Biochemist: A phenylalanine sits on an exposed strand in this site, surrounded by mostly polar neighbours. The target is the serine/threonine protein phosphatase PrpC from Desulfosalsimonas propionicica, and the design is a 73-residue minibinder.

Target: MMIGPRHRQEDCIVDGQCLFQADLLSRRHSFSTDTLLLAVCDGMGGHQGGAEASQFTCRQIESHNWTNDISRQAVHDALNTIQARAEKDLPLHCGTTIAGLLCDGMTAIVFNAGDSRVYRFHSDFIEYVSHDHSLVQDLVDQKMVNAEKAATHPYKHLIEFGIGPVFAQVWPQRNIYTDVHPVNGSATYLICSDGLTDIFPDSQIHEILGPEPVKNGARLANAARRKGLTDNTSFIIARLEE

Starting binder: MEKFKYKIDVEQYFDKELKKQIYVLSFKIFYIGESVPIQVRTFTAKNSKVLIKILKRILKFLEKNKDKYEEIN

Predicted complex (target, then binder):
Amino acid sequence: MMIGPRHRQEDCIVDGQCLFQADLLSRRHSFSTDTLLLAVCDGMGGHQGGAEASQFTCRQIESHNWTNDISRQAVHDALNTIQARAEKDLPLHCGTTIAGLLCDGMTAIVFNAGDSRVYRFHSDFIEYVSHDHSLVQDLVDQKMVNAEKAATHPYKHLIEFGIGPVFAQVWPQRNIYTDVHPVNGSATYLICSDGLTDIFPDSQIHEILGPEPVKNGARLANAARRKGLTDNTSFIIARLEE
Amino acid sequence: MEKFKYKIDVEQYFDKELKKQIYVLSFKIFYIGESVPIQVRTFTAKNSKVLIKILKRILKFLEKNKDKYEEIN
């Protein structure tokens, strides 16, 4: 977690047990647990609204009882409840993205609302496994823009869905993205805010990550700093083992 | 018996920083008659041999589930 050139940290993360919102954070943990929740939230809105929205969402996610409920429906139900609470409790013009994993040793549920992303990392290739709720992603889905042109599109930062009062009118017409992944022995995931994906295409992220999981957090953070941070930049690298 | 449509697309570009040809394969699943995908997996490979490996995985998935999915033309 790195603030970058911004005056305020509006990213917030959940690392399985705790939430964090700090100008600089680097942590490494190992868990032996039945259920694990990981999330990155990228807050938006003026005068601390974005930081409040991302922190609120992380607190709701952290306090939710995920035990014995590893399913798409569990994620949808929890985020629908969080949205209803956000509409009551947050300022009108704030919101946040969320991208994350709900997993046990057998199954991972990938989920996102907004343009924070989840990747699955393989030795030979990288897999984009979330799906951005953005104008540019809609154009890519409709074949009006290719992936290369999408990365440089003037409107690449226009988000069309997320959590918070700013999204209340679109919430009935949009769905949280979810995907079910079997772990199959082991799986490695990257969860990140757009501060990372703005400076690196997927191929370059894959090039930075090596075969040794314990070193990949430092490699990615160092590469991002050398490239030049342009925004709040947060990521979680998670290795799941059965 | 719910049925779906799928689409496979491959794009390529040259990454000047890595000095490599990059292949981007998307595999999308749709409800019949919908234009917004319900599932998307996008794979990025740094050579054509890896691209072929990814395509073989997708083909195996489609063969296992042949009664559920139809290609979009």

How do they meet?

Structural biologist: All structures and effects on binding here come from prediction, not laboratory measurement. The binder's third strand pairs with the target strand running from that phenylalanine, Phe125, to Tyr128, and its helix lies against Phe125. Its other strands and a loop reach target residues 141 to 148 and 203 to 207. Every residue we discuss above 120 is the target's; lower numbers are the binder's.

Biochemist: Does K7R+V40S weaken predicted binding?

Structural biologist: No, it strengthens it. On the first strand, Lys7 sits near the like-charged target Lys143, whereas Arg7 rests against it and hydrogen-bonds to the backbone of Asp141. On the third strand, Ser40 keeps valine's contact with His131 and backbone bond to Tyr177, while adding a hydrogen bond to His131. Either new bond could help. This mutant becomes the parent, the design that further changes build on.

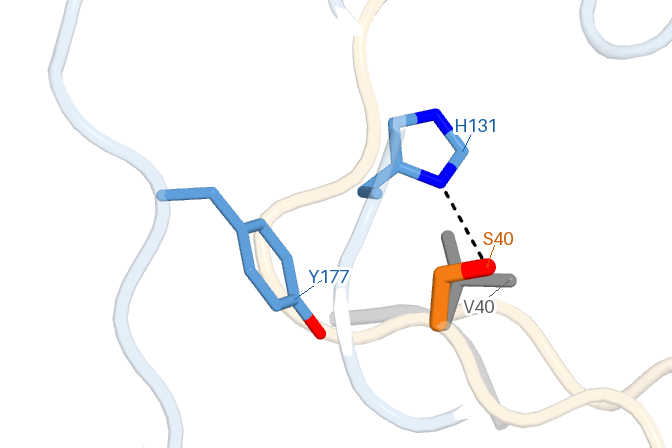
V40S beside His131 and Tyr177, with the old side chain gray, the new one orange and target residues blue. These views use one predicted model apiece and draw its polar contacts as dashes; a bond that most other predictions lack is treated as absent in the text.

Biochemist: Is T42I+A45L predicted to strengthen or weaken binding?

Structural biologist: Neither; it stays about the same. Both positions are on the third strand. Ile42 pairs its backbone with target Tyr128 and leans on it, as threonine does. Leu45 reaches Phe125, which alanine only grazes, but binder Val50 loses that ring and Lys53 loses its salt bridge to Asp124. The gain and losses may cancel, and the parent stays.

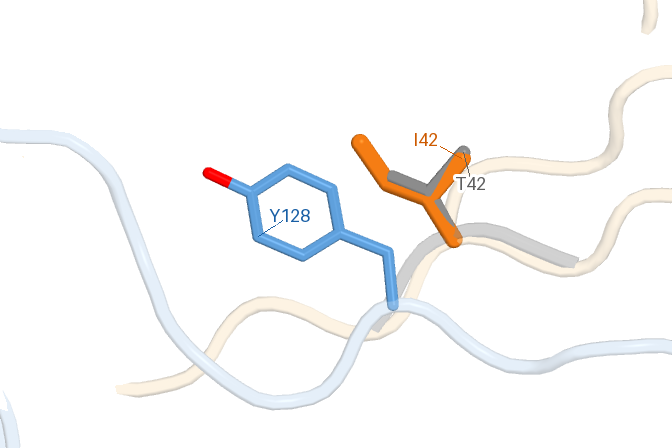
T42I next to target Tyr128.

Biochemist: Does V50I lose affinity?

Structural biologist: No, predicted affinity is preserved. Both residues sit against target Asp124 and Phe125 from the helix. The extra carbon finds no new partner, and Val50 remains.

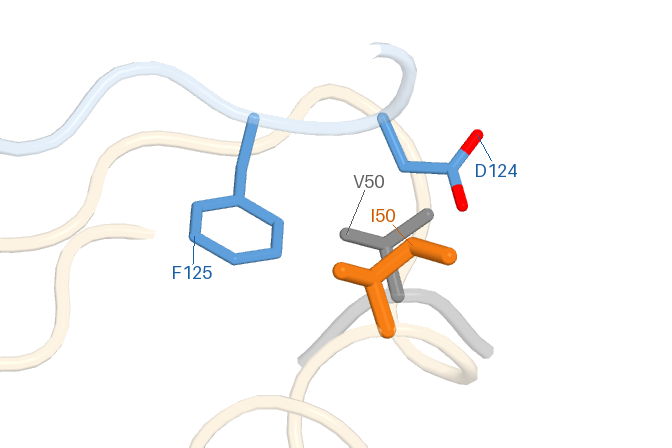
V50I with target Asp124 and Phe125.

Biochemist: Would E17N+F43L be preferred over the parent?

Structural biologist: No, the parent is predicted to bind better. Glu17, in a loop, touches target Gln204 and forms a salt bridge with Lys227; the shorter, neutral asparagine hardly reaches either. On the third strand, Leu43 still meets Phe125 and Glu127, but lacks phenylalanine's broad aromatic face. Either change could be responsible.

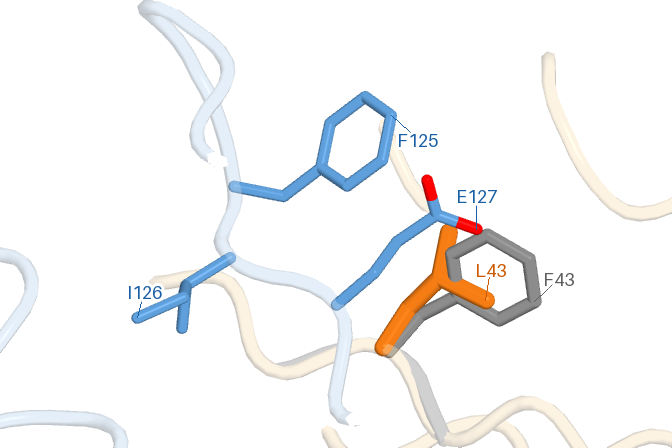
F43L beside target Phe125, Ile126 and Glu127.

Biochemist: If T44V were made, would binding suffer?

Structural biologist: Yes, badly, according to the prediction. Valine merely replaces a hydroxyl with a methyl, and this third-strand position keeps its backbone bond to target Ile126. Yet contact with Asp202 disappears, and binder Asp15, Lys20 and Ile22 lose interactions with Gln204, Glu207 and Ser203, respectively. I infer that the hydroxyl suits this polar spot and helps seat the neighbouring strands.

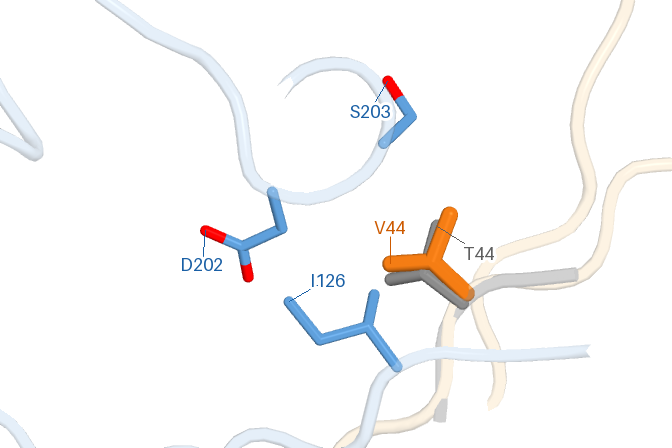
T44V among target Ile126, Asp202 and Ser203.

Biochemist: Does I22F+S40V weaken binding?

Structural biologist: Yes, the predicted loss is large. Phe22, on the second strand, still touches target Ser203, but its bulk may displace its neighbours: binder Leu18 leaves Ser203, and Glu11 loses Asn146 and Ala147. Restoring Val40 also removes the hydrogen bond to His131. I cannot divide the blame between them.

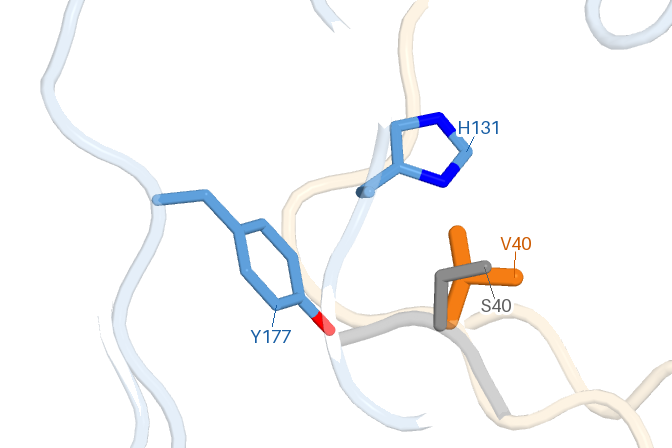
S40V near target His131 and Tyr177.

Biochemist: Should we expect Y13M+L18K to strengthen or weaken binding?

Structural biologist: It is predicted to weaken it greatly. On the first strand, Met13 keeps tyrosine's contact with target Glu148 and adds Ala147. In the loop, Lys18 forms a salt bridge with Glu207 but abandons Ser203 and Gln204, both covered by leucine. Binder Asp15 also loses its bond to Gln204. The new charge pair apparently cannot make up for the lost ring, the lost leucine, or both.

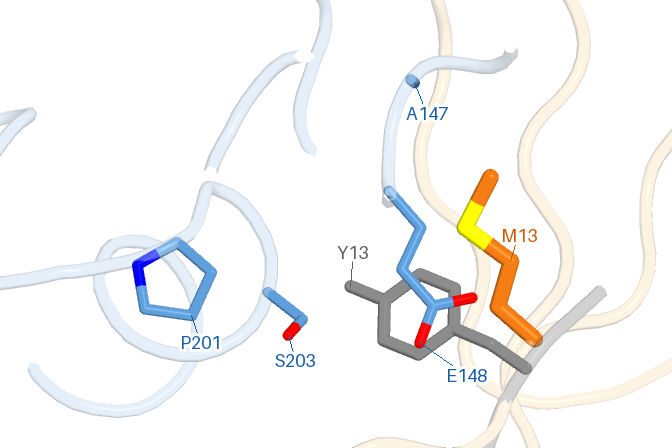
Y13M with target Ala147, Glu148, Pro201 and Ser203.

Biochemist: Does Y31R+R57K lose affinity?

Structural biologist: No, it gains predicted affinity and becomes the parent. Loop position 31 has no lasting target contact as either residue. In the helix, Arg57 only brushes target His122 and Phe125, and Lys57 has no regular partner. Binder Glu17 gains a hydrogen bond to Gln204 while other contacts lapse, so the contacts offer no clear explanation.

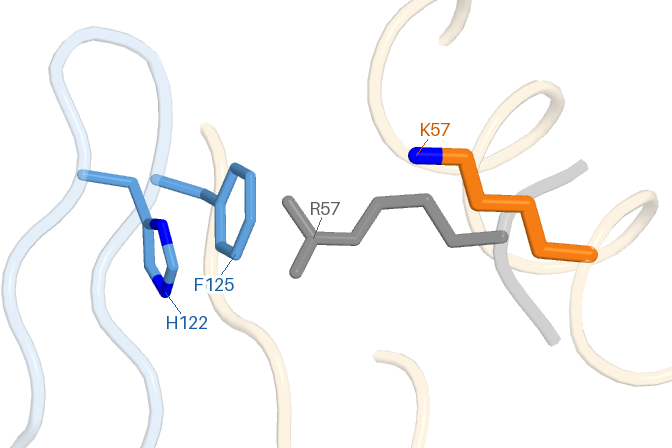
R57K near target His122 and Phe125.

Biochemist: Would L18H+R41K engage the target better than this parent?

Structural biologist: No, the prediction favors the parent. His18 touches target Pro201 and Gln204 but gives up Ser203 and Glu207, and nearby Asp15 and Glu17 lose hydrogen bonds. On the third strand, Arg41 forms salt bridges with Glu127 and Asp179, which Lys41 scarcely reaches. Arginine's longer reach and broad charged tip may matter, though the loop change could also explain the loss.

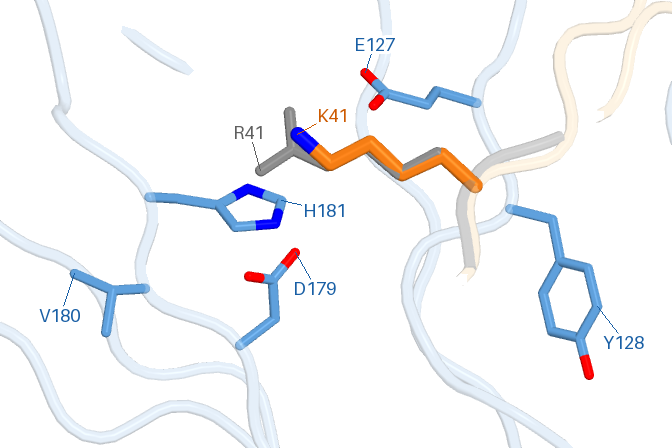
R41K facing target Glu127, Tyr128, Asp179, Val180 and His181.

Biochemist: Would binding suffer with L55K?

Structural biologist: No, it is predicted to improve, and Lys55 is carried forward. Neither residue at this helix position makes a persistent target contact, and Glu17 even loses its hydrogen bond to Gln204. An effect within the binder is possible, but the interface does not explain the gain.

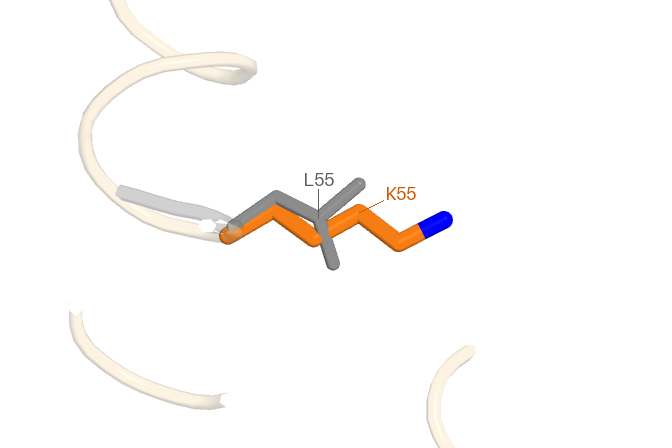
L55K, with no target residue close enough to be drawn.

Biochemist: Does Y13I+A45N weaken binding?

Structural biologist: Yes, sharply in the prediction, and the binder adopts a different pose. In the parent, Tyr13 lies against target Glu148 and hydrogen-bonds to Ser203, while Ala45 touches Phe125. Ile13 instead meets Leu135, Leu158, Ile159 and Glu160, and Asn45 has no consistent partner. Losing the tyrosine or putting a polar group beside Phe125 could each unsettle the original arrangement.

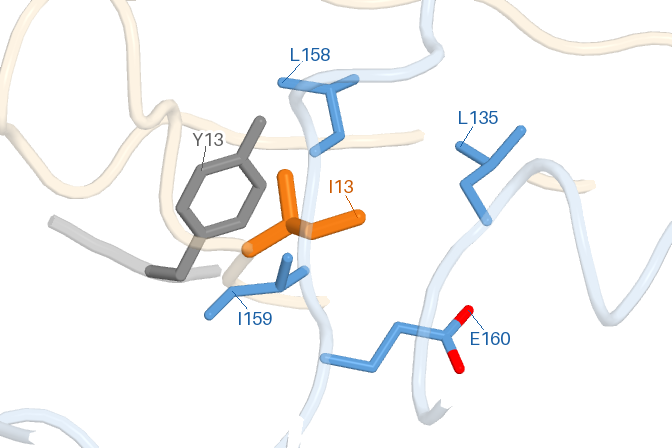
Y13I with target Leu135, Leu158, Ile159 and Glu160, the old binder laid onto the new pose.

Biochemist: Is Q39K predicted to tighten or loosen binding?

Structural biologist: Neither, to any clear degree. On the third strand, glutamine's hydrogen bond to target Asp179 becomes a salt bridge. One polar interaction seems as useful as the other, so Gln39 stays.

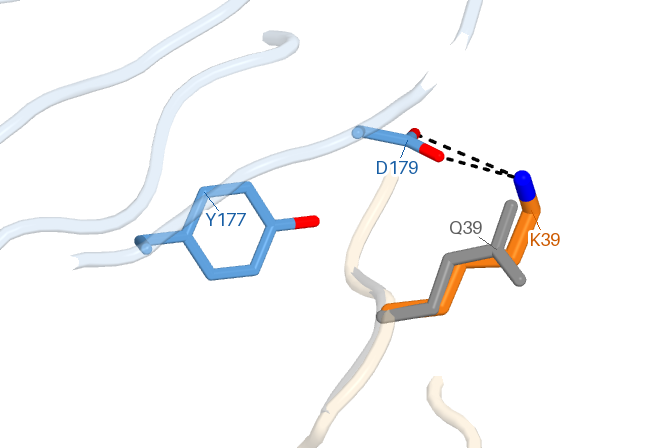
Q39K beside target Tyr177 and Asp179.

Biochemist: Does K46L cost any affinity?

Structural biologist: No, predicted affinity holds. This loop lysine forms a salt bridge with target Glu207, and leucine simply rests against that residue. Binder Tyr13 also loses its bond to Ser203. The bridge looks dispensable, perhaps because Lys20 also pairs with Glu207. The parent is kept.

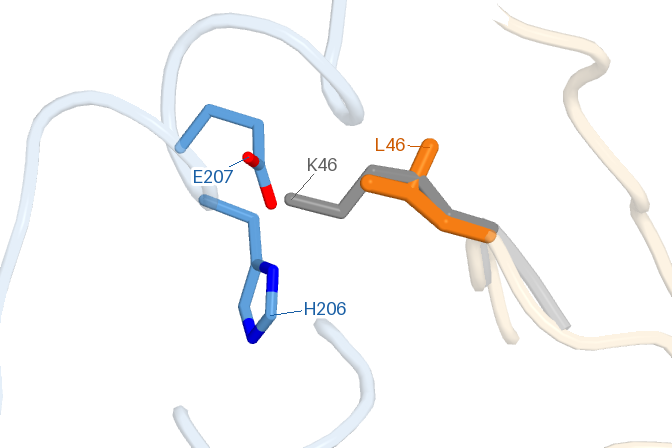
K46L near target His206 and Glu207.

Biochemist: Would T42P+I54M be preferred over the parent?

Structural biologist: No, the parent is predicted to bind far better. The mutant has no reliable placement on the target, so its contacts are unknown. In the parent, Thr42 pairs with the Tyr128 backbone and the helix's Ile54 touches Phe125. Proline lacks a backbone amide hydrogen and distorts strands, making it my main suspect, although Met54 is not tested alone.

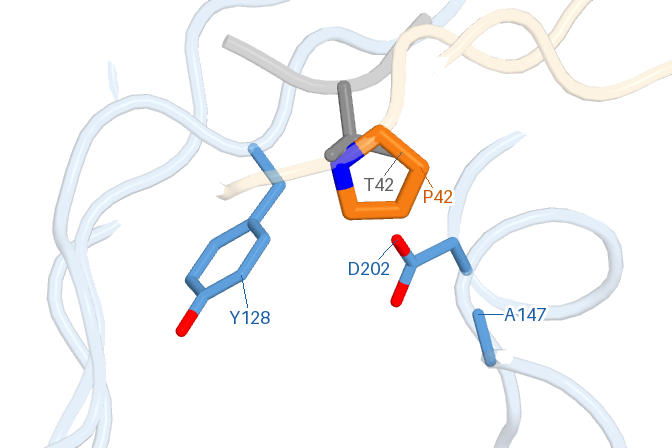
T42P laid onto the parent's pose, with target Tyr128, Ala147 and Asp202.

Biochemist: If I22V+K28E were made, would binding suffer?

Structural biologist: Yes, it is predicted to. Both lie on the second strand. The smaller Val22 still touches target Ser203, while Glu28 turns a salt bridge with Asp141 into a meeting of like charges. Repulsion is the likelier cause, but valine may contribute. The parent stays.

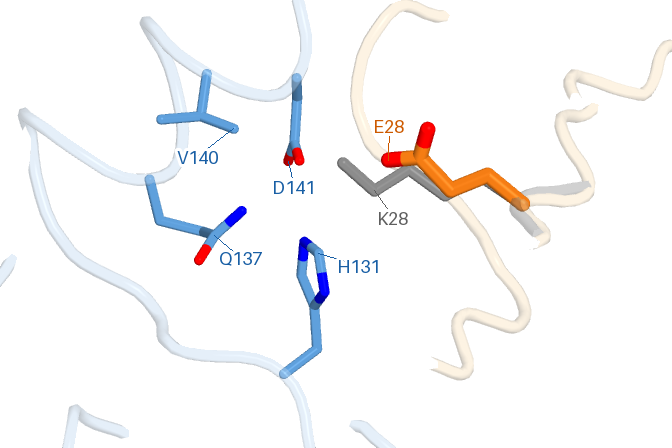
K28E with target His131, Gln137, Val140 and Asp141.

Biochemist: Which design comes out best overall?

Structural biologist: The one carrying K7R+Y31R+V40S+L55K+R57K. Its interface is modelled with confidence, and its predicted binding is far better than that of the starting design.

Final binder: MEKFKYRIDVEQYFDKELKKQIYVLSFKIFRIGESVPIQSRTFTAKNSKVLIKIKKKILKFLEKNKDKYEEIN

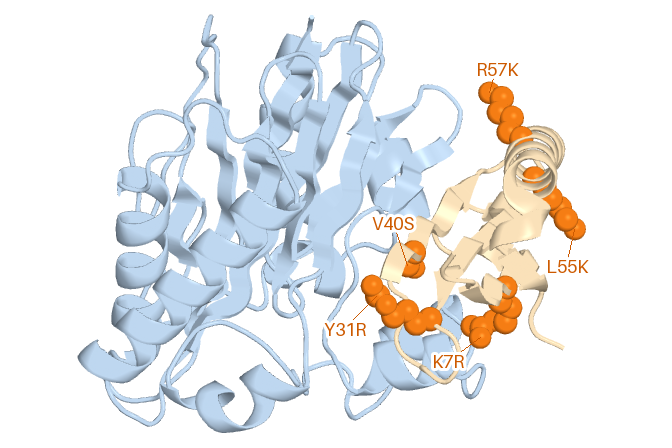
The final complex, target pale blue and binder pale orange, with side chains that differ from the start as orange spheres.

Biochemist: So what does this target want from a binder?

Structural biologist: The predictions favor an unbroken strand whose positions 42 and 44 pair with target Tyr128 and Ile126. The clearest side-chain preference is threonine at 44, beside Asp202 and Ser203. Nonpolar residues at 43, 45, 50 and 54 cover Phe125, with no evident reward for enlarging 45 or 50.

Other preferences rest on paired changes and are less certain. They include Arg7 and Ser40 bonding to Asp141 and His131, and opposite charges matched across the interface: Glu17 with Lys227, Lys28 with Asp141, and Arg41 with Glu127 and Asp179. Tyr13, Leu18 and Ile22 seem worth keeping around Ser203. Positions 39 and 46 tolerate substitution, and away from the interface lysine is favored over leucine at 55.

The predictions argue against valine at 44 and, more tentatively, against proline in the pairing strand, a bulky ring at 22 or an acid facing Asp141.